The target is a BlaI/MecI/CopY family transcriptional regulator from Erysipelotrichaceae.

Target sequence: MKETGLTKRETQIMNVLWQSDQPLSAFDILTASPDLSRNTIQIVLKKLQTIGFIEVAGFGYHKNALTRTFRPIISQTEYMGETLARSTSLEITKSFIQSVDDCQTLDELEELIQTKRQELGC

Starting minibinder sequence: ETAAEAYERFMIRLKRMPNYSAKSLKVAERLKAMAESKGLSAEEVSGMGDMYLNGMREDDGLVDDMDDAAKDEYLELALAIVRAKLAQ

Predicted structure:
Amino acid sequence: MKETGLTKRETQIMNVLWQSDQPLSAFDILTASPDLSRNTIQIVLKKLQTIGFIEVAGFGYHKNALTRTFRPIISQTEYMGETLARSTSLEITKSFIQSVDDCQTLDELEELIQTKRQELGC
Amino acid sequence: ETAAEAYERFMIRLKRMPNYSAKSLKVAERLKAMAESKGLSAEEVSGMGDMYLNGMREDDGLVDDMDDAAKDEYLELALAIVRAKLAQ
Repeated sequence: MKETGLTKRETQIMNVLWQSDQPLSAFDILTASPDLSRNTIQIVLKKLQTIGFIEVAGFGYHKNALTRTFRPIISQTEYMGETLARSTSLEITKSFIQSVDDCQTLDELEELIQTKRQELGC
Repeated sequence: ETAAEAYERFMIRLKRMPNYSAKSLKVAERLKAMAESKGLSAEEVSGMGDMYLNGMREDDGLVDDMDDAAKDEYLELALAIVRAKLAQ
């Protein structure tokens, strides 16, 4: 994982944004996430903006107020690919090794690991 | 009431907001410039001011940098909405 993953609430809000075909305001997110409070949503949106996961996209209108709307900077596919590649690749590799039933395949894997260690200076 | 008087009433309310800042003052000054250049009515100025104050209340933790293009976009949208409401 290139950086610490999002918290549960941050992931929930990113999913709401990724599933929408339009930029959303904090009110729109509150409507989609009734288990979250308005304050939690605003704190999370500020953090996601600060770390570069979302950006202001424009303005929405609600209750005689214009408020900012947000869209994701990183796509769901990009985020899942980064996260998935790190943890899932290792897990898949471990599972593959456990399923191998011939020494030739193990010898090939061992050679690849040894070559890589030499490249890294380990 | 004149547009100038409506603007001054808006400014009094704006300066009392807990999140009033130099950034909100710049938006207000841009509203005043738009009001003068377009000849806005007192009702238009008052409606736009109310909308901005409501936005500050709703978007308090997320009211950050609006560059000049964003301020203009905001004010043009606000004016359009106010005009639509006044036409009803």

Every structure and binding outcome here is a computed prediction, with nothing measured in the lab.

Q: The starting binder is our first working design. In its helix 3, Gly55 grazes target Ala65, Leu66 and Thr67, while Glu58 salt-bridges target Arg38. Loop residue Asp65 brushes target Arg68. What happens with Gly55 to Leu, Glu58 to Asp and Asp65 to Gly?

A: The variant is far less likely to bind, by the model, which finds no reliable placement for it. Leucine may crowd a spot where glycine fits, but the three mutations cannot be judged separately.

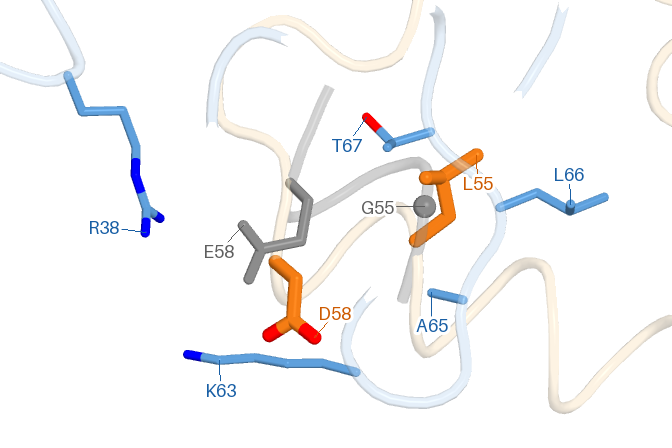
Glu58 to Asp and Gly55 to Leu, with old side chains in gray, new ones in orange, and target residues including Arg38, Ala65 and Thr67 in blue. Only one of the repeated predictions is pictured each time, with dashes for its possible hydrogen bonds; a bond that most other predictions lack is treated as absent in the text.

Q: Binder loop residue Leu62 rests against target Phe70 and hydrogen-bonds through its backbone to target Arg68. What does Leu62 to Asp do?

A: It makes predicted binding less likely. The aspartate forms a salt bridge with Arg68, but the Phe70 contact and the backbone bond disappear. The new charge pair apparently does not repay those losses.

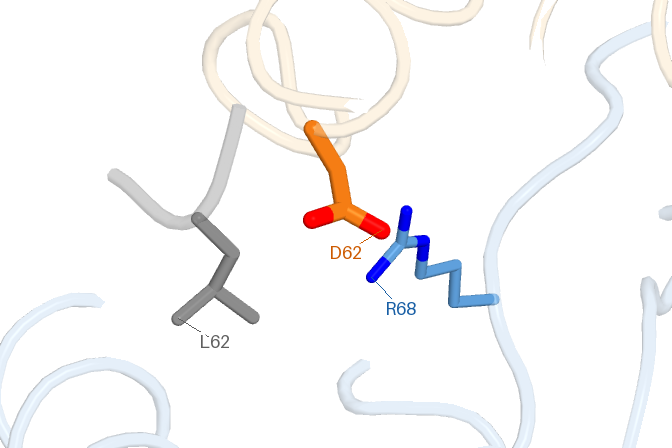
Leu62 to Asp beside target Arg68, with the old binder laid onto the new pose.

Q: Met51, in binder helix 3, nestles against target Tyr61, Ala65 and Leu66. How does Met51 to Tyr fare?

A: By the model, binding becomes far less likely, and no convincing complex emerges. A flexible methionine can mold itself to this patch in a way that a broad, rigid ring probably cannot.

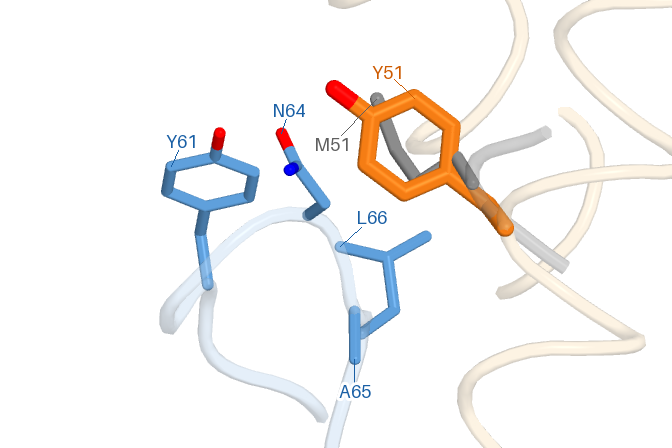
Met51 to Tyr among target Tyr61, Asn64, Ala65 and Leu66.

Q: Binder loop residue Asp59 touches target Thr67 and salt-bridges target Arg68. In helix 4, Glu73 lies against target Phe59 and Ala78 skims target Leu66. What comes of Asp59 to Trp, Glu73 to Met and Ala78 to Asp?

A: This combination is far less likely to bind, and the model cannot place it with confidence. Losing the salt bridge and putting a charge beside a leucine are both plausible causes.

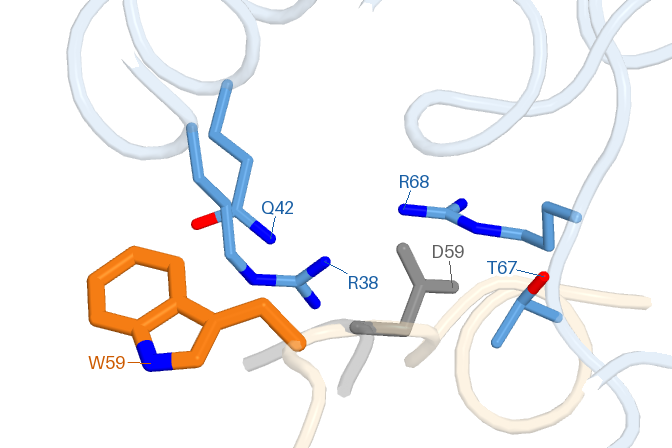
Asp59 to Trp near target Thr67 and Arg68, with the variant laid onto the earlier design's pose.

Q: Late in binder helix 4, Ile81 contacts target Tyr61 and Leu66, and Lys85 hydrogen-bonds to target Tyr61 and Asn64. What about Ile81 to Tyr and Lys85 to Trp, along with Glu58 to Thr opposite target Arg38?

A: The model rates this less likely to bind. Both new rings reach the same target residues as before, but Lys85's hydrogen bonds and the Arg38 salt bridge are gone. Extra bulk may be a poor substitute for those polar links.

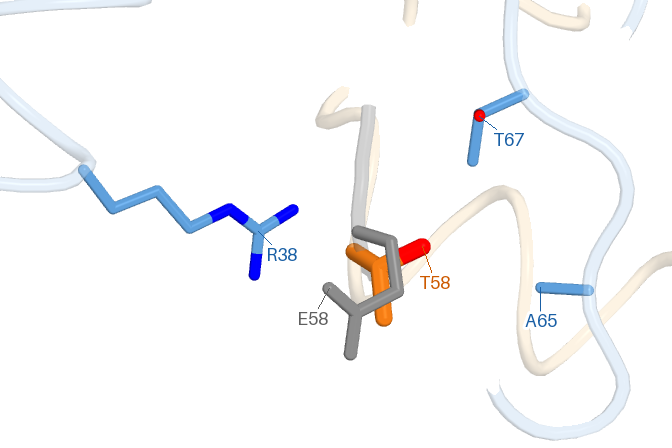
Glu58 to Thr with target Arg38, Ala65 and Thr67.

Q: Binder loop residue Asp64 lightly touches target Gln49 and Arg68. In helix 4, Glu73 and Tyr74 both meet target Phe59, and Tyr74 also reaches target Leu66. Where do Asp64 to Ile, Glu73 to Asp and Tyr74 to Asn lead?

A: To a design far less likely to bind, by the model, with no dependable pose to inspect. One possibility is that short polar side chains cover the target's Phe59 and Leu66 poorly.

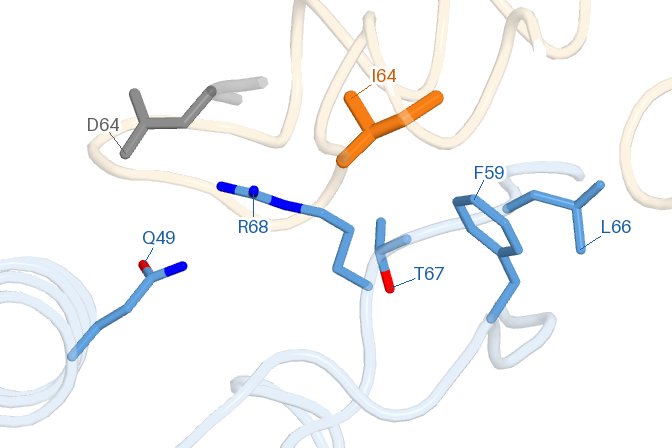
Asp64 to Ile with target Gln49 and Arg68, the variant overlaid on the earlier design's pose.

Q: Binder Met66 in the loop and Leu77 in helix 4 both lean on target Phe59, while Glu1 has no lasting target contact. What follows from Glu1 to Ser, Met66 to Trp and Leu77 to Gln?

A: The result is far more likely to bind, by the model, and all three mutations enter the working design. Trp66 spans target Phe59 and Arg68, Gln77 still touches Phe59, and Ser1 stays out of the interface. Binder Asp59 also gains packing against Arg68, and binder Asp60 a backbone hydrogen bond to target Gln42. Tryptophan's broad ring suits both aromatic and arginine neighbors, making it a tempting explanation, though this round does not isolate it.

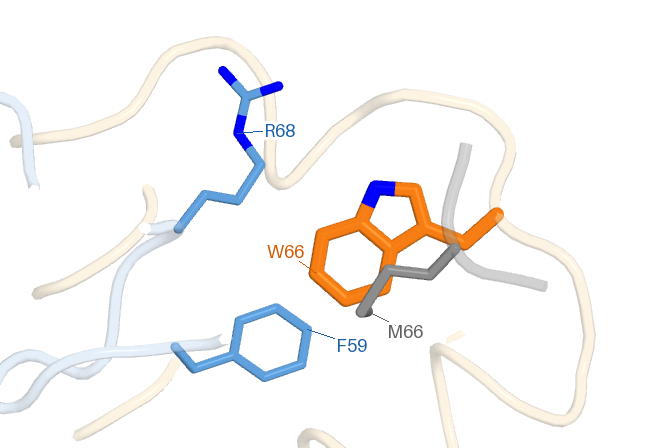
Met66 to Trp beside target Phe59 and Arg68.

Q: Binder Asp59 now sits against target Thr67 and Arg68, holding the arginine by both a salt bridge and a hydrogen bond to its backbone. What is the effect of Asp59 to Phe?

A: Predicted binding is far less likely. The ring only grazes target Gln42 and Leu45, and it has no polar group with which to replace the bonds to Arg68.

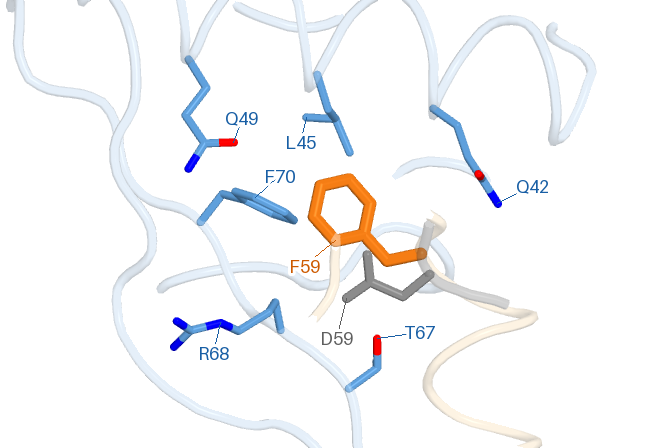
Asp59 to Phe with target Gln42, Leu45, Thr67 and Arg68.

Q: At the same loop position facing target Arg68, how does Asp59 to Tyr compare with the working design?

A: It is far less likely to bind, by the model. Tyrosine makes broad contact with target Leu45, Lys46, Arg68 and Phe70, yet the Arg68 salt bridge vanishes, as does the one from binder Glu58 to target Arg38. Covering surface seems to matter less here than pairing charges.

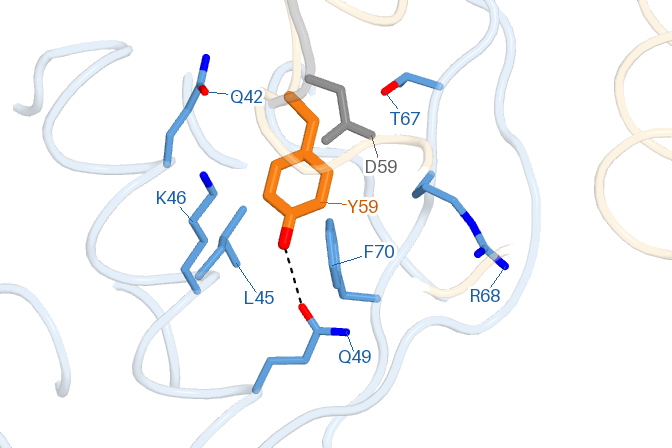
Asp59 to Tyr among target Leu45, Lys46, Arg68 and Phe70.

Q: And Asp59 to Gln, which gives target Arg68 a neutral polar neighbor in place of an acid?

A: The model again finds binding far less likely. Glutamine keeps only the contact with target Thr67, and the backbones of binder Glu58 and Asp60 let go of target Gln42. Taken together, the single mutations at this position point to a need for negative charge.

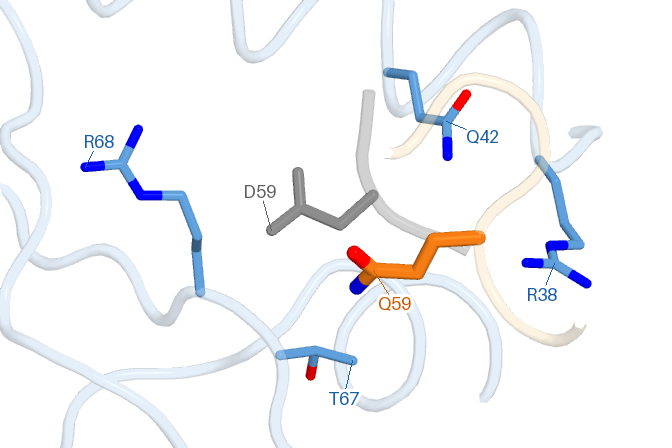
Asp59 to Gln near target Gln42, Thr67 and Arg68.

Q: Next along the binder loop, Asp60 hydrogen-bonds through its backbone to target Gln42. What does Asp60 to Pro bring?

A: A design more likely to bind, by the model, so Pro60 joins the working design. Proline rests against Gln42, and neighboring binder Gly61 gains a backbone hydrogen bond to target Arg68. Because proline restricts the backbone, it may hold the loop in a shape that fits the target.

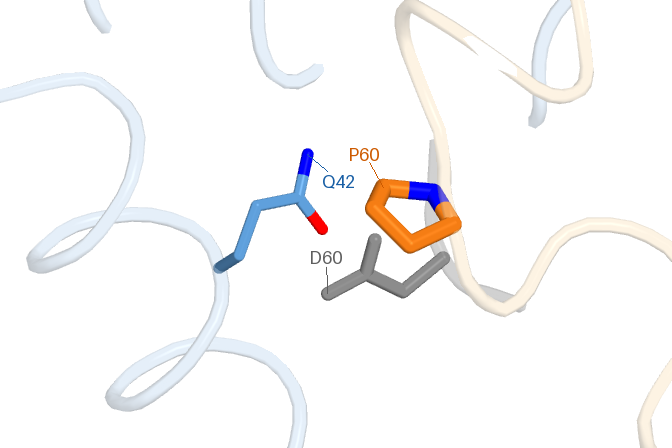
Asp60 to Pro beside target Gln42.

Q: Binder Leu62 now lies against target Phe59 and Thr67. In helix 4, Tyr74 and Gln77 also touch Phe59, and Tyr74 hydrogen-bonds to the backbone of target Leu66. How do Leu62 to Arg, Tyr74 to Phe and Gln77 to Asn turn out?

A: Binding is far less likely in the prediction. Arg62 bonds to the Leu66 backbone and lies against target Arg68, Phe74 keeps its packing without the hydrogen bond, and Asn77 shifts to Leu66. Binder Gly61 loses its bond to Arg68. Uncovering Phe59 and bringing two positive charges together could both contribute.

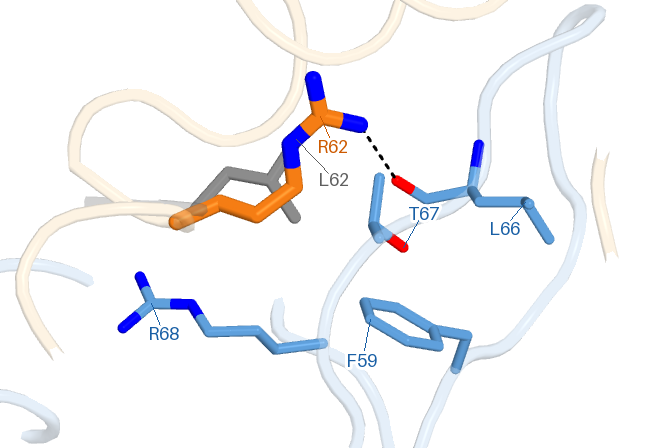
Leu62 to Arg with target Phe59, Leu66, Thr67 and Arg68.

Q: Binder Gly55 skims target Ala65 through Thr67, Glu58 pairs with target Arg38, and Gln77 meets target Phe59. What if we make Gly55 to Ala, Glu58 to Gln and Gln77 to Lys?

A: By the model, the variant is less likely to bind. Ala55 adds no firm contact, Gln58 keeps a backbone bond to target Gln42 but lacks the salt bridge, and Lys77 only brushes Phe59. The cost may be shared among them.

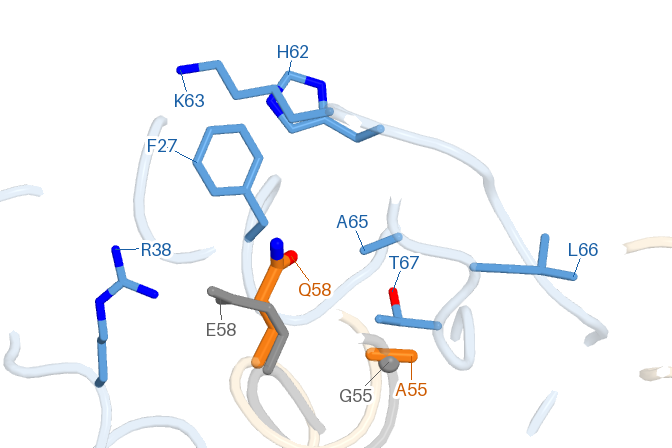
Glu58 to Gln and Gly55 to Ala near target Arg38, Ala65, Leu66 and Thr67.

Q: Tyr74 in binder helix 4 covers target Phe59 and Leu66 and bonds to the latter's backbone. What does Tyr74 to Ile do alone?

A: It leaves the design far less likely to bind, by the model. Isoleucine touches both residues but cannot make the hydrogen bond, and contacts rearrange along binder helix 3. Its branched shape may seat the binder differently from a flat ring.

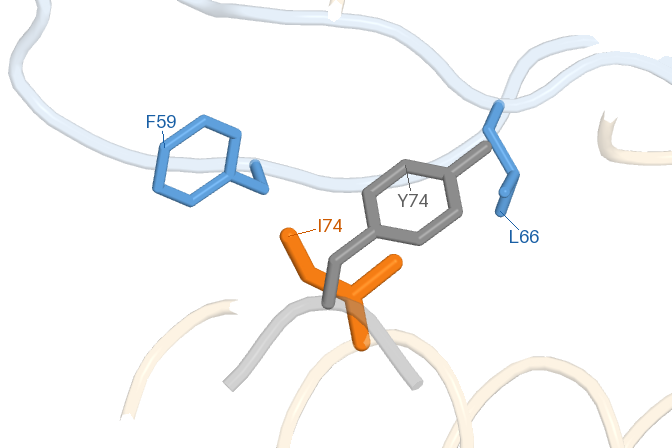
Tyr74 to Ile beside target Phe59 and Leu66.

Q: Along binder helix 4, Ala70 just reaches target Phe59, while Glu73 and Tyr74 lie against it. What results from Ala70 to Leu, Glu73 to Arg and Tyr74 to Phe?

A: The model finds this about as likely to bind, and the working design stays. All three new side chains contact Phe59, and Arg73 hydrogen-bonds to the backbone of target Ala57. The tyrosine hydroxyl seems dispensable in this setting, although the added contacts may be compensating for it.

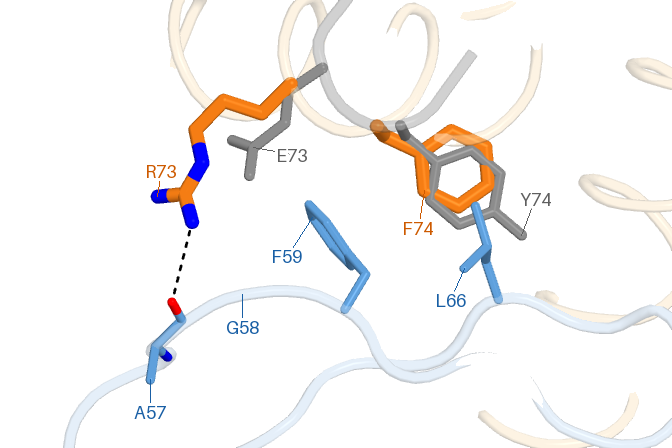
Tyr74 to Phe and Glu73 to Arg with target Ala57, Phe59 and Leu66.

Q: Binder Glu58 salt-bridges target Arg38, and binder Trp66 and Tyr74 both contact target Phe59. How does the design respond to Glu58 to Asp, Trp66 to Leu and Tyr74 to Val?

A: Its predicted likelihood of binding is about unchanged, and the mutations are not kept. Asp58 loses the salt bridge, but both smaller hydrophobic residues still reach Phe59, and Val74 adds a backbone hydrogen bond to target Tyr61. So a ring at 74 is not always required. The contacts do not clearly explain why this combination is tolerated when isoleucine alone is not.

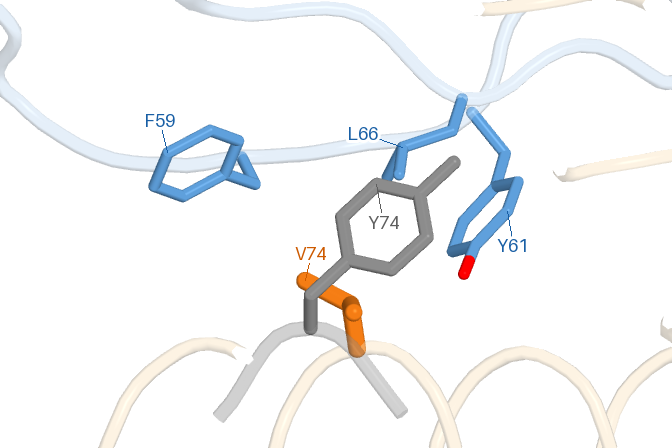
Tyr74 to Val among target Phe59, Tyr61 and Leu66.

Q: Binder Met51 sits on target Tyr61, Ala65 and Leu66, Glu58 pairs with target Arg38, and Asp64 brushes target Lys46. What happens with Met51 to Glu, Glu58 to Gly and Asp64 to Lys?

A: This variant is far less likely to bind, by the model. Glu51 hydrogen-bonds to Tyr61 but gives up Ala65 and Leu66, Gly58 cannot form a salt bridge, and Lys64 makes only glancing contacts. Lost hydrophobic packing and poorer charge matching are both reasonable suspects.

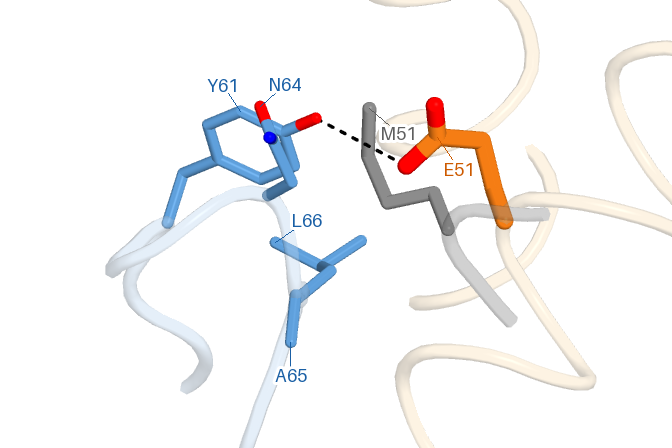
Met51 to Glu with target Tyr61, Asn64, Ala65 and Leu66.

Q: Gly47, in binder helix 3, has no consistent contact with the target. What about Gly47 to Asp?

A: Binding is about as likely as before, by the model, and the working design keeps its glycine. The aspartate also stays clear of the target, which probably explains the tolerance. Binder Lys85 loses its hydrogen bond to target Asn64 at no evident cost.

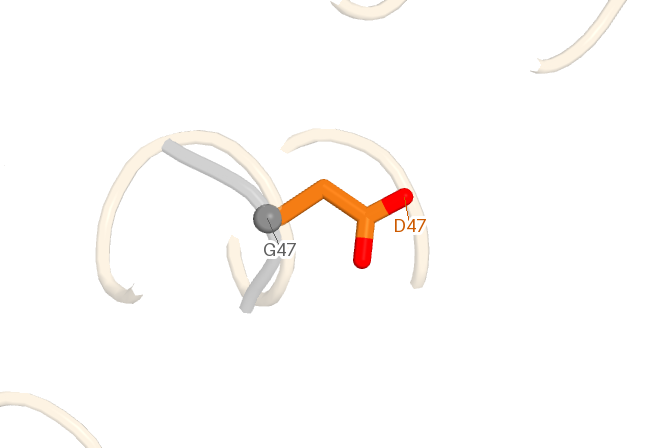
Gly47 to Asp, with no target residue close enough to be drawn.

Q: Binder Met51 covers the patch around target Tyr61, Asp59 grips target Arg68, and Lys85 bonds to target Tyr61 and Asn64. Where do Met51 to Arg, Asp59 to Glu and Lys85 to His leave the design?

A: Less likely to bind, by the model. Glu59 reproduces the aspartate's contacts, Arg51 bonds to Tyr61 and Asn64 but leaves target Ala65 and Leu66, and His85 loses steady contact. Binder Pro60 and Gly61 also lose their contacts, so the longer acid may disturb the loop, though any of the three mutations could be responsible.

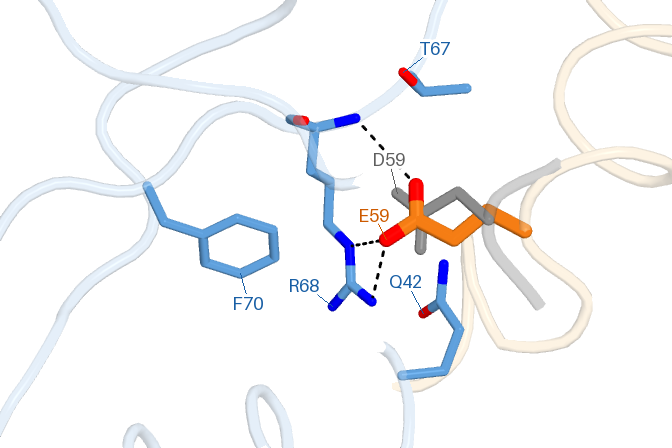
Asp59 to Glu near target Gln42, Thr67, Arg68 and Phe70.

The best design overall carries Glu1 to Ser, Asp60 to Pro, Met66 to Trp and Leu77 to Gln. By the model, it is far more likely to bind than the starting design, and its interface is predicted with confidence.

Final sequence: STAAEAYERFMIRLKRMPNYSAKSLKVAERLKAMAESKGLSAEEVSGMGDMYLNGMREDPGLVDDWDDAAKDEYLEQALAIVRAKLAQ

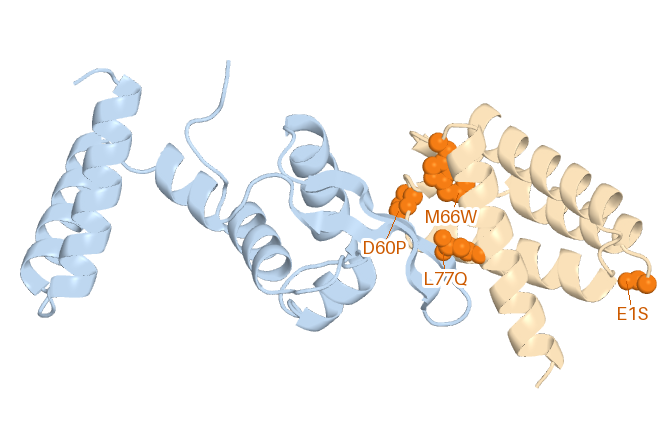
The whole final complex, with the target in pale blue, the binder in pale orange, and side chains that differ from the start as orange spheres.

The predictions most clearly favor an acid at binder position 59, where aspartate engages both the charge and the backbone of target Arg68. They also favor proline at 60, which appears to help Gly61 reach the same arginine. Binder Glu58 adds a salt bridge to target Arg38, although one variant holds level without it.

Around that anchor, the model favors covering target Phe59, Tyr61 and Leu66. The best design does so with flexible Met51, hydrophobic Leu62 and Ile81, and aromatic Trp66 and Tyr74, supported by Glu73 and Gln77 and by hydrogen bonds from Asn54 and Lys85. Smaller hydrophobic residues at 66 and 74 pass in one combination, so those positions depend on context.

On the binder, the predictions argue against neutral or aromatic residues at 59, tyrosine at 51, aspartate at 62 and a lone change to isoleucine at 74. Charges at 51, arginine at 62 and replacements for Lys85 also look unfavorable, though that evidence comes only from combined mutations.